# A minibinder on a helical face of an LprI-like domain

The surface this binder covers runs along a helix of the target, where isoleucine and alanine side chains lie among charged and polar ones. The target is a lysozyme inhibitor LprI-like N-terminal domain-containing protein from Flavobacteriaceae, and its partner is an 83-residue minibinder. Every structure and every change in binding described here is computed, not measured.

Target sequence: MFKYSNLILLIPMLLIFNHCKAQSDTIDNQSKSTIEVRADIAKKLTESKSELEKIYKEAVEFLDSIETSDTQNYKTYLIQSQNGWKNYCEGKCKIAEYESRDAAQGGFAFYNLCMTELNEKRTTELKNLLMEWKSEFDN

Starting binder sequence: MTEQDKKDIESLSPEALARVLDALEPVFNKGDASQEGLDYYEKNKDIFNIIKEKNKKGEPFTDEEYKVLATLMFYAFGVGSPR

This is the structural model for those sequences.
């Protein structure tokens, strides 16, 4: 465990201290139960969805604040793109769920991981788009 | 619910179970489960709230409460037997 003197066998001084600790936080913990792993995965999905909803709402509110006919077109297309994106994600992540349906983790975990990744990528995409719109319309 | 499902839940510390309960609730409140799971949650929301309070107090669950919890975990996390 600790500090590399593994050759000193038989010594009770191993007591409390005896676990070798990896330097990663996740390795320092005892193994989590399957229930806990699945809960962590579900929590990450919830958080990524919340962050995406936040940036999407900010983008819509920005377009509303500018009050021109051009920004109404951008808003219409943003809404259309978000709805299409949601449909795309559902299909893509159901494929991942189905392909992994017999895995030890079960398909739900892979669906949730798939959705989390897509949410994070879309969040970045919308942040960049909003930054571009803010730059364009500030002048 | 199987006896293994109950044993798996019983093996969780109160702190671990609190984290599990906190992860479960948004799944249902944000509509991130099948319609069957959403309907089950709405029907059993009062029991879910009792489970949360009992965990805070360190009180044991009834068999019905274990069944509800295991079923919610199935719908939200895919853990355990279907229904």
């Amino acid at each position: 465990m600790f500090k590399y003197s593994n050759l000193i066998l038989l010594i009770p001084m191993l007591l409390i201290f005896n676990h070798c600790k990896a330097q990663s936080d996740t390795i320092d913990n005892q193994s989590k139960s399957t229930i806990e792993v699945r809960a962590d995965i579900a929590k990450k999905l919830t958080e990524s969805k919340s962050e995406l909803e936040k940036i999407y709402k900010e983008a819509v509110e920005f377009l509303d604040s500018i009050e021109t006919s051009d920004t109404q077109n951008y808003k219409t297309y943003l809404i259309q793109s978000q709805n299409g994106w949601k449909n795309y994600c559902e299909g893509k992540c159901k494929i991942a769920e189905y392909e992994s349906r017999d895995a030890a983790q079960g398909g739900f975990a892979f669906y949730n991981l798939c959705m989390t990744e897509l949410n994070e990528k879309r969040t970045t995409e919308l942040k960049n788009l909003l930054m571009e719109w803010k730059s364009e319309f500030d002048n | 619910m199987t006896e293994q499902d109950k044993k798996d839940i019983e093996s969780l510390s109160p702190e671990a179970l609190a984290r599990v309960l906190d992860a479960l609730e948004p799944v249902f409140n944000k509509g991130d489960a099948s319609q069957e799971g959403l309907d089950y949650y709405e029907k059993n929301k009062d029991i879910f709230n009792i489970i949360k309070e009992k965990n805070k107090k360190g009180e044991p669950f009834t068999d019905e409460e274990y069944k509800v919890l295991a079923t919610l975990m199935f719908y939200a996390f895919g853990v355990g037997s279907p229904r």

Each step makes a few swaps in the current lead, meaning the best design so far, and is compared with it. Swaps are always in the binder, and target residues are identified as such.

## Helix 2, helix 4 and the loops that follow them

Where does A23Y+D32Q+A76R stand relative to the starting design? Far behind in predicted binding. Originally, A23 on helix 2 rests against target A39, loop residue D32 forms a salt bridge with target K49, and A76 on helix 4 grazes target F108. The variant cannot be placed reliably, so its contacts are unknown. Crowding where the alanines sat and loss of the charge pair are both plausible causes.

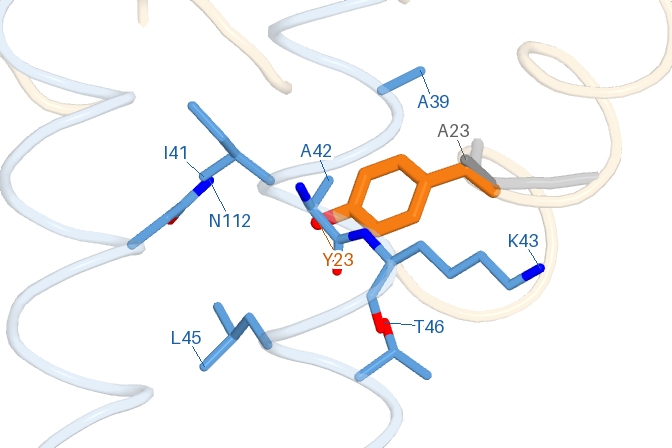
A23Y is laid onto the earlier pose near target A39, A42 and K43, with the old side chain gray, the new one orange and target residues blue. These views use one predicted model apiece and draw its polar contacts as dashes; the text counts only contacts that most of the models share.

True or false: does F74H+V79I strengthen binding? False; predicted binding is essentially unchanged, and the starting design stays. Position 74 on helix 4 makes no lasting contact as either residue. In the following loop, V79 leans on target R38 while I79 does not, which suggests that this contact is dispensable.

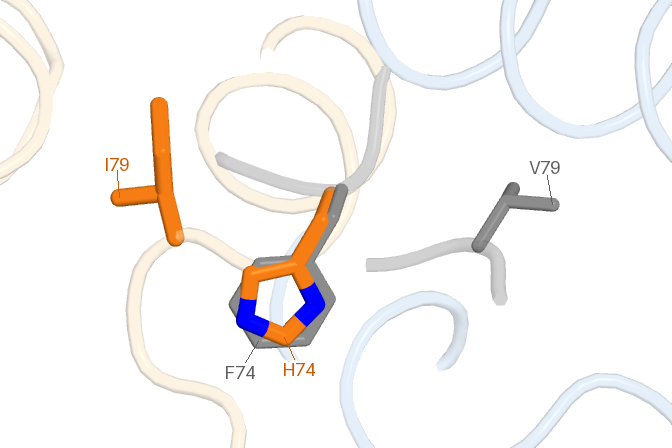
V79I and F74H are shown with the old binder laid onto the new pose and no target residue near enough to draw.

Would V20I+F77V+V79A cost the binder some binding? Yes, the prediction is a loss. On helix 4, F77 lies against target R38, A39 and A42, its backbone hydrogen-bonded to that arginine. V77 instead touches target R38 and F108 and bonds through its backbone to target N112, while A79 loses hold of the target. On helix 2, I20 adds target E36 and A39 to its contact with target I35.

The binder shifts, gaining contacts at target A42, K43 and T46, but L12 and A16 let go of the patch at target I35 and E36. The gains apparently fail to make up for the losses.

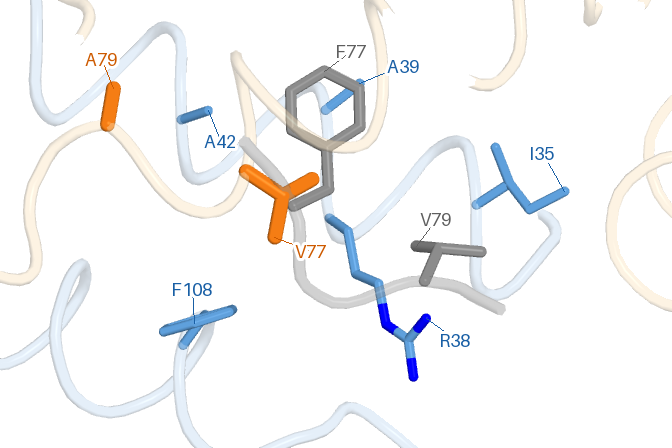
F77V and V79A appear beside target R38, A39, A42 and F108.

How does A16K+F74I+F77V compare with the current lead? It is predicted to fall far behind. In the lead, A16 on helix 2 sits against target E36, F74 has no stable partner, and F77 covers target R38, A39 and A42. A lysine might seem to suit the nearby glutamate, but no dependable arrangement emerges to show what any of the new side chains does.

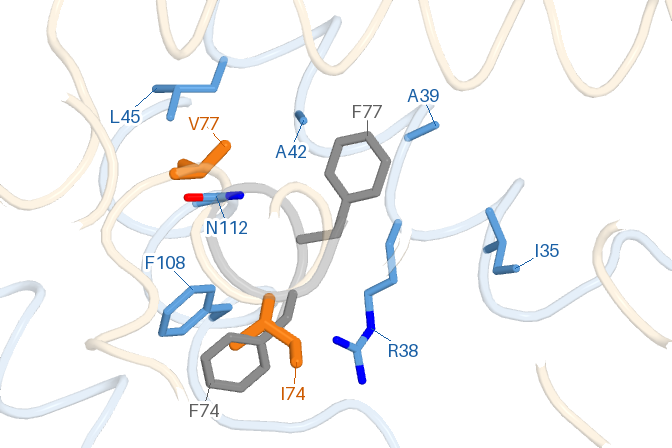
F77V and F74I are laid onto the earlier pose near target R38, A42 and F108.

Is it true that R19K+F77I+G78R strengthens binding? No; computed binding gets much weaker, and the variant has no trustworthy placement. The swaps alter R19 on helix 2, which pairs with target E36, along with F77 and loop residue G78, whose backbones hydrogen-bond to target R38. An arginine at 78 could restrict the turn or repel that target arginine, though its effect is not isolated.

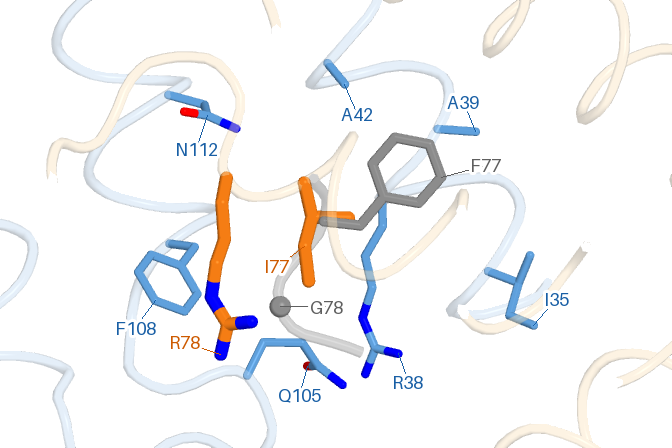
F77I and G78R are shown with target R38, A39, Q105 and F108.

True or false: would D8W+V27I+V79Y give up binding? True, the predicted loss is large. Beforehand, D8 on helix 1 only brushes target I35, V27 on helix 2 grazes target A42, and V79 meets target R38. Every replacement is bulkier, so crowding is possible, but the modelled complex is too uncertain to confirm it.

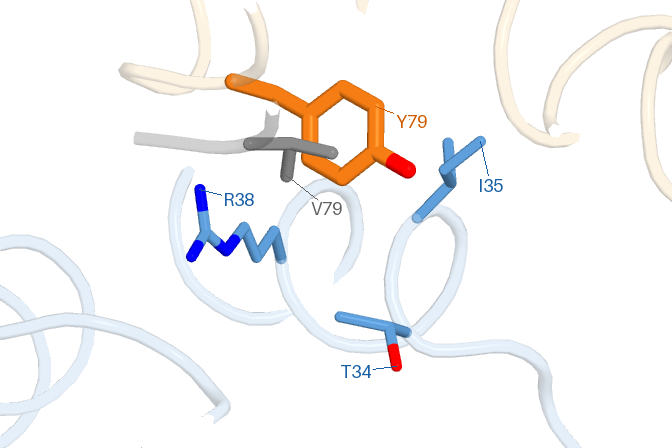
V79Y is shown near target T34, I35 and R38.

## Helices 2 and 3

Where does V20D+P26D+E36A stand against the current lead? Behind it in predicted binding, and in a different pose. V20 had rested on target I35, whereas D20 hydrogen-bonds to target S33, T34 and the nearby backbone. Position 26 on helix 2 loses its faint touch on target T46. The binder's own residue 36, on helix 3, goes from no stable contact to touching target D102. A charge at 20 may suit the greasy isoleucine poorly and favor polar partners instead.

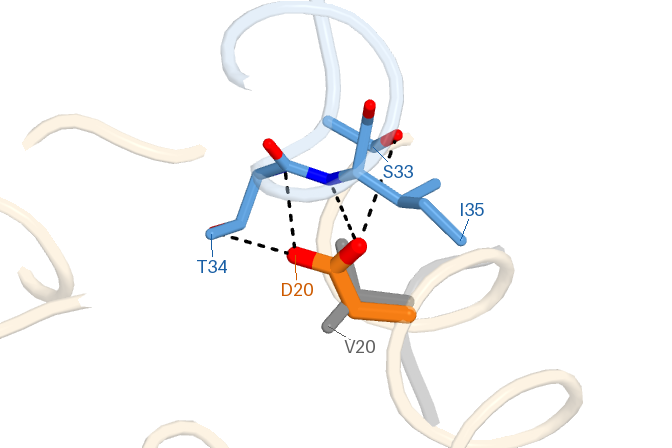
V20D appears with target S33, T34 and I35, the old binder laid onto the new pose.

Does P26L+K56E strengthen binding? Yes, predicted binding improves, and this variant becomes the current lead. Where P26 hardly reached target T46, L26 lies against target K43 and T46. Nearby, V27 settles onto target A42, and D32 gains a hydrogen bond to target T46. Leucine probably helps by covering the carbon-rich parts of lysine and threonine. Position 56 on helix 3 has no lasting contact either way, but its charge reversal could also contribute. Both swaps carry forward.

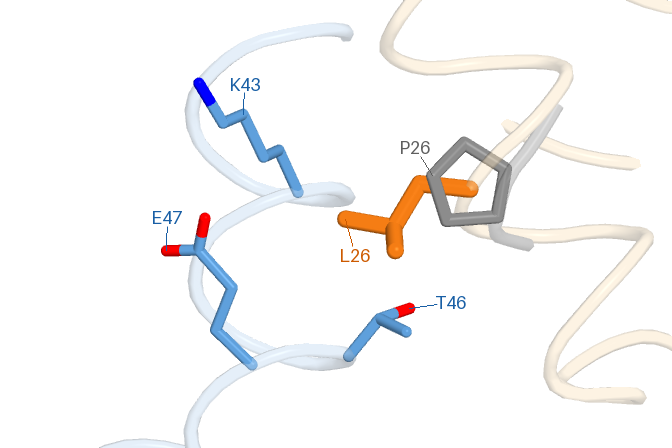
P26L appears with target K43, T46 and E47, the old binder laid onto the new pose.

Would A16S+R19H cost any binding? No; binding is retained in the prediction, and the lead is unchanged. S16 keeps alanine's contact with target E36 and adds a hydrogen bond to it. H19 gives up arginine's salt bridge to the same glutamate and hydrogen-bonds to target D40. The new polar contacts may offset the lost one.

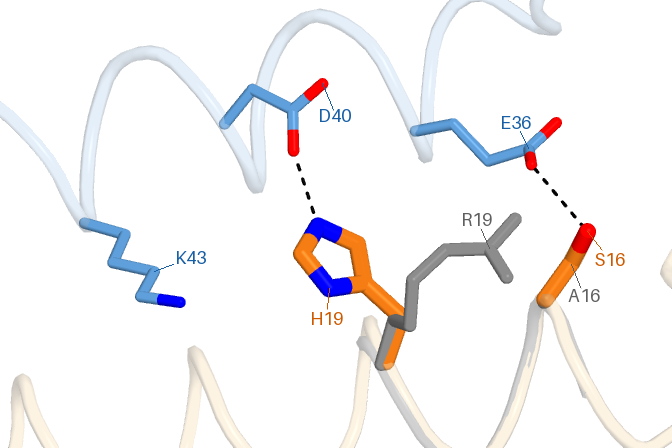
A16S and R19H are shown with target E36, D40 and K43.

How does A16G+V79I measure up to the current lead? It is predicted to be level, so neither swap is kept. Without alanine's methyl group, G16 scarcely reaches target E36, and I79 again drops valine's contact with target R38. Neither contact seems to carry much weight.

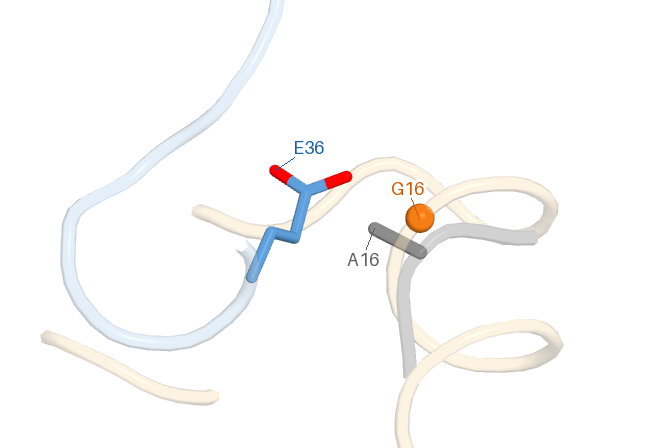
A16G is shown beside target E36.

## Helices 1 and 2 and the loop at position 32

True or false: does D8L+D32W tighten binding? False; it is predicted to become much weaker, with no reliable bound arrangement. In the lead, D8 just skims target I35, while D32 hydrogen-bonds to target T46 and pairs with target K49. Tryptophan cannot supply that negative charge and may be too large here, but the leucine could share the blame.

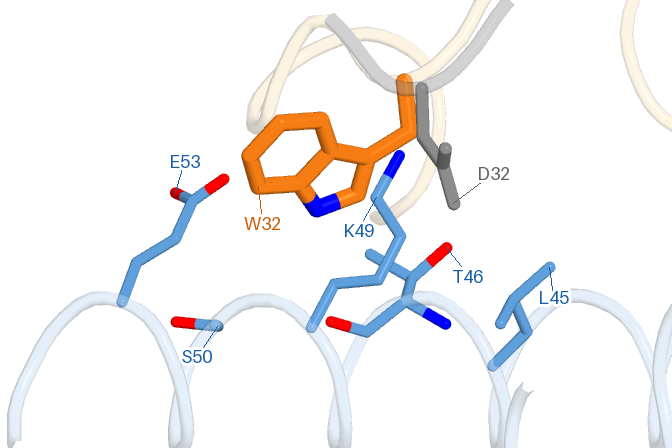
D32W is shown near target T46, K49 and E53.

Does the binder lose binding with A16V+L26N? Yes, the computed loss is large. V16 still touches target E36, but N26 leaves target K43 and only grazes target T46. V27 comes off target A42 and L12 off target E36, although R19 gains a salt bridge to target D40. The result fits a need for a longer, nonpolar side chain at 26, though the branched valine may also disturb the fit.

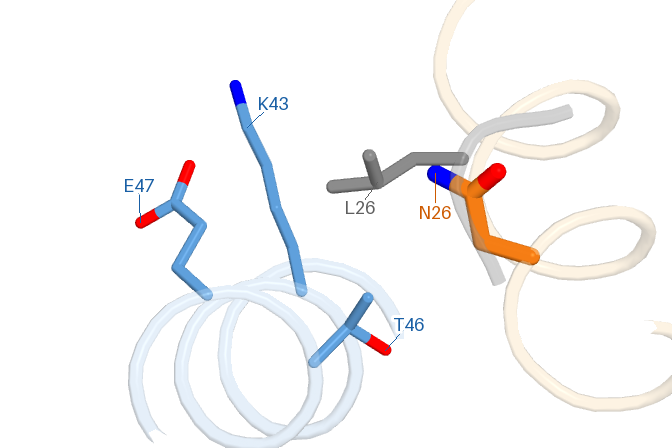
L26N is shown with target K43, T46 and E47.

Where does D8Y+V20R land relative to the current lead? Far behind, by prediction. D8 had been at the fringe of target I35, and V20 had nestled against target I35 and E36. The variant cannot be positioned with confidence. Both charges tried at 20 accompany losses, hinting at a nonpolar preference, although neither is tested alone.

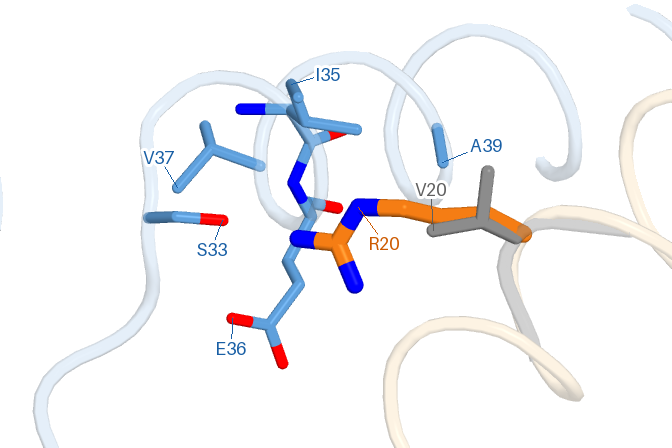
V20R is laid onto the earlier pose near target I35, E36 and A39.

## Helix 4 and the interface loops

Is binding stronger with D32S+F77I? No; it is expected to weaken. S32 touches target T46 and keeps the hydrogen bond to it, but loses the salt bridge with target K49. I77 leaves target A39 and A42, lies against target R38 and F108, and moves its backbone hydrogen bond to target N112. V20 picks up target A39. Isoleucine may cover the flat alanine patch less well than a ring does, though the lost charge may matter too.

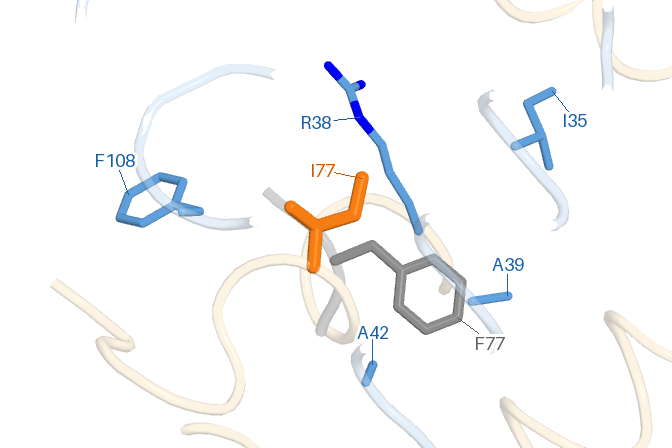
F77I is shown with target R38, A39, A42 and F108.

True or false: would M73L+A76M+F77V cost binding? False; predicted binding holds, and the lead stays. On helix 4, L73 preserves methionine's contact with target I35. V77 abandons phenylalanine's contacts for target F108, but M76 covers target A39 and A42, where alanine only brushed the latter. V20 also reaches target A39, V79 meets target A42, and the G80 backbone bonds to target Y111. Methionine plausibly fills the space the ring vacates, which could explain why F77V is tolerated this time.

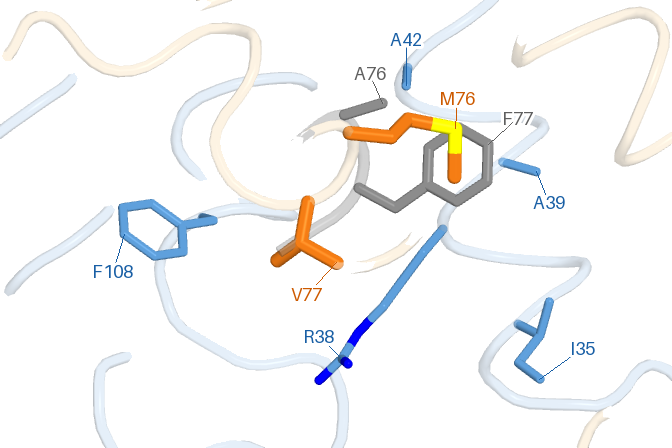
F77V and A76M appear beside target A39, A42 and F108.

Where does A16E+D32Y stand next to the current lead? Behind it in modelled binding. E16 still touches target E36, but brings like charges together. Y32 lies along target T46 and K49 and hydrogen-bonds to target E53, in place of aspartate's hydrogen bond and salt bridge. Repulsion at 16, the exchange at 32, or both could be responsible.

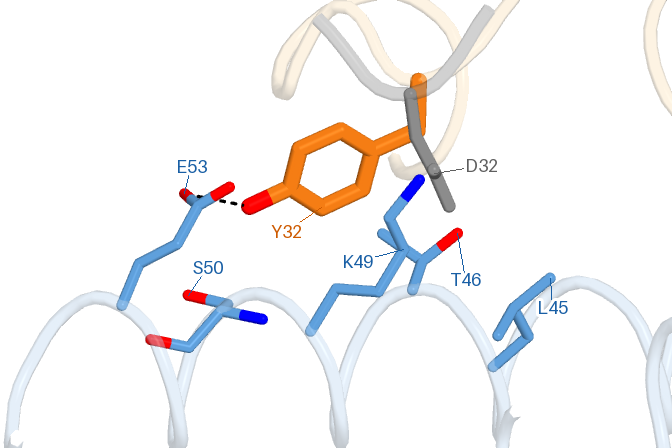
D32Y is shown with target T46, K49 and E53.

Does D32N+N49F+M73I improve binding? No; the prediction is essentially unchanged, and the swaps are set aside. N32 keeps the hydrogen bond to target T46 without the salt bridge to target K49. I73 stays on target I35, binder position 49 on helix 3 still has no stable partner, and V79 gains target T34. The charge at 32 appears to be optional.

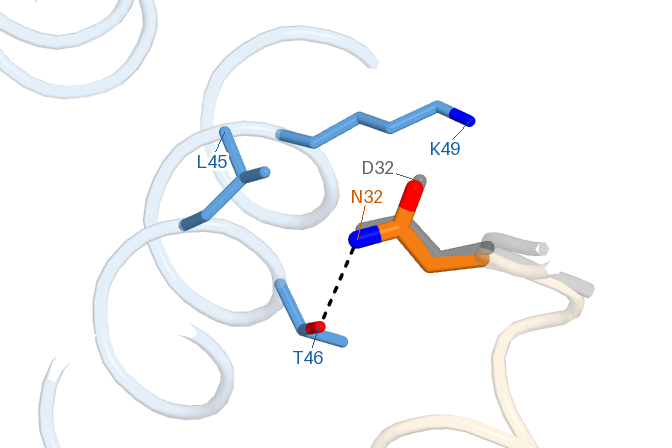
D32N is shown near target L45, T46 and K49.

Would D32N+V79I+G80F cost the binder some binding? No; it gains predicted binding and becomes the current lead, with all three swaps kept. N32 again holds target T46 and drops the salt bridge. In the loop after helix 4, position 79 moves from target R38 to target I35, and F80 joins it there, where glycine had no lasting contact.

Fuller burial of that isoleucine is a likely reason. D32N and V79I have each appeared in level variants, which points toward F80, but the swaps may work only together.

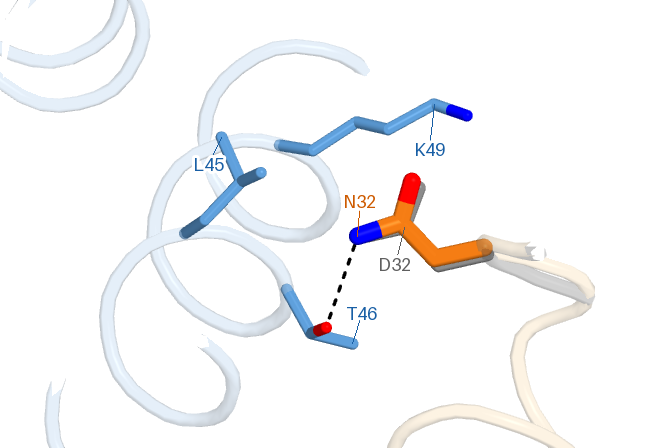
D32N appears alongside target L45, T46 and K49.

How does R19N+A76V+F77Y compare with the current lead? It comes out level in predicted binding and is not adopted. Y77 reproduces phenylalanine's contacts with target R38, A39 and A42, including the backbone hydrogen bond, so either ring seems to serve. V76, like alanine, only skims target A42 and F108. N19 loses the salt bridge to target E36, perhaps offset as V20 reaches target A39 and N32 bonds to target K49.

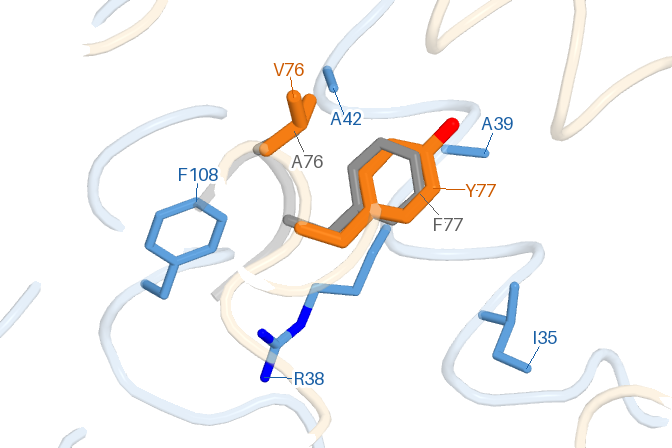
F77Y and A76V are shown with target R38, A39, A42 and F108.

## The whole interface

The best design overall carries P26L+D32N+K56E+V79I+G80F. It is predicted to bind far better than the start, and its interface is modelled with confidence.

Final binder sequence: MTEQDKKDIESLSPEALARVLDALELVFNKGNASQEGLDYYEKNKDIFNIIKEKNEKGEPFTDEEYKVLATLMFYAFGIFSPR

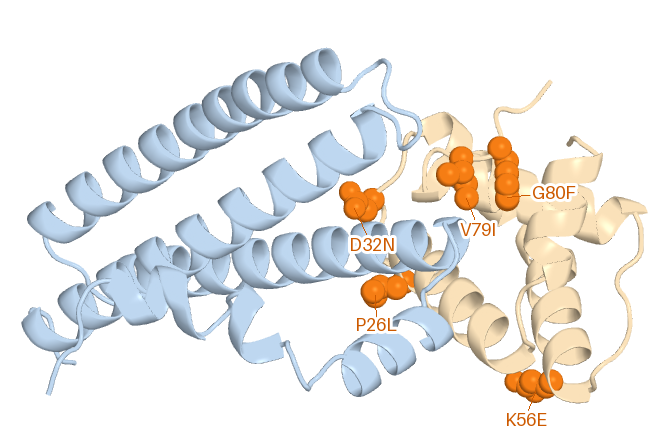
The whole final complex shows the target in pale blue and the binder in pale orange, with side chains that differ from the start as orange spheres.

What does this target want from a binder? The predictions favor nonpolar cover along its helix, though each preference is inferred from combined swaps. Target I35 is surrounded by binder L12, V20, M73, I79 and F80, with leucine or isoleucine also tolerated at 73. Target A39 and A42 suit an aromatic ring at 77, or possibly a methionine reaching from 76, while the backbone at 77 and 78 hydrogen-bonds to target R38. Farther along, leucine at 26 suits target K43 and T46.

The polar contacts look more flexible. Aspartate or asparagine at 32 can bond to target T46, and the salt bridges from 19 and 32 can each be absent without a predicted loss.

The predictions favor keeping position 16 small. They disfavor designs with a charge at 20, a short polar residue at 26, an acid beside target E36, bulky residues at 8, 23, 32 or 78, or the ring at 77 removed with nothing to fill its place.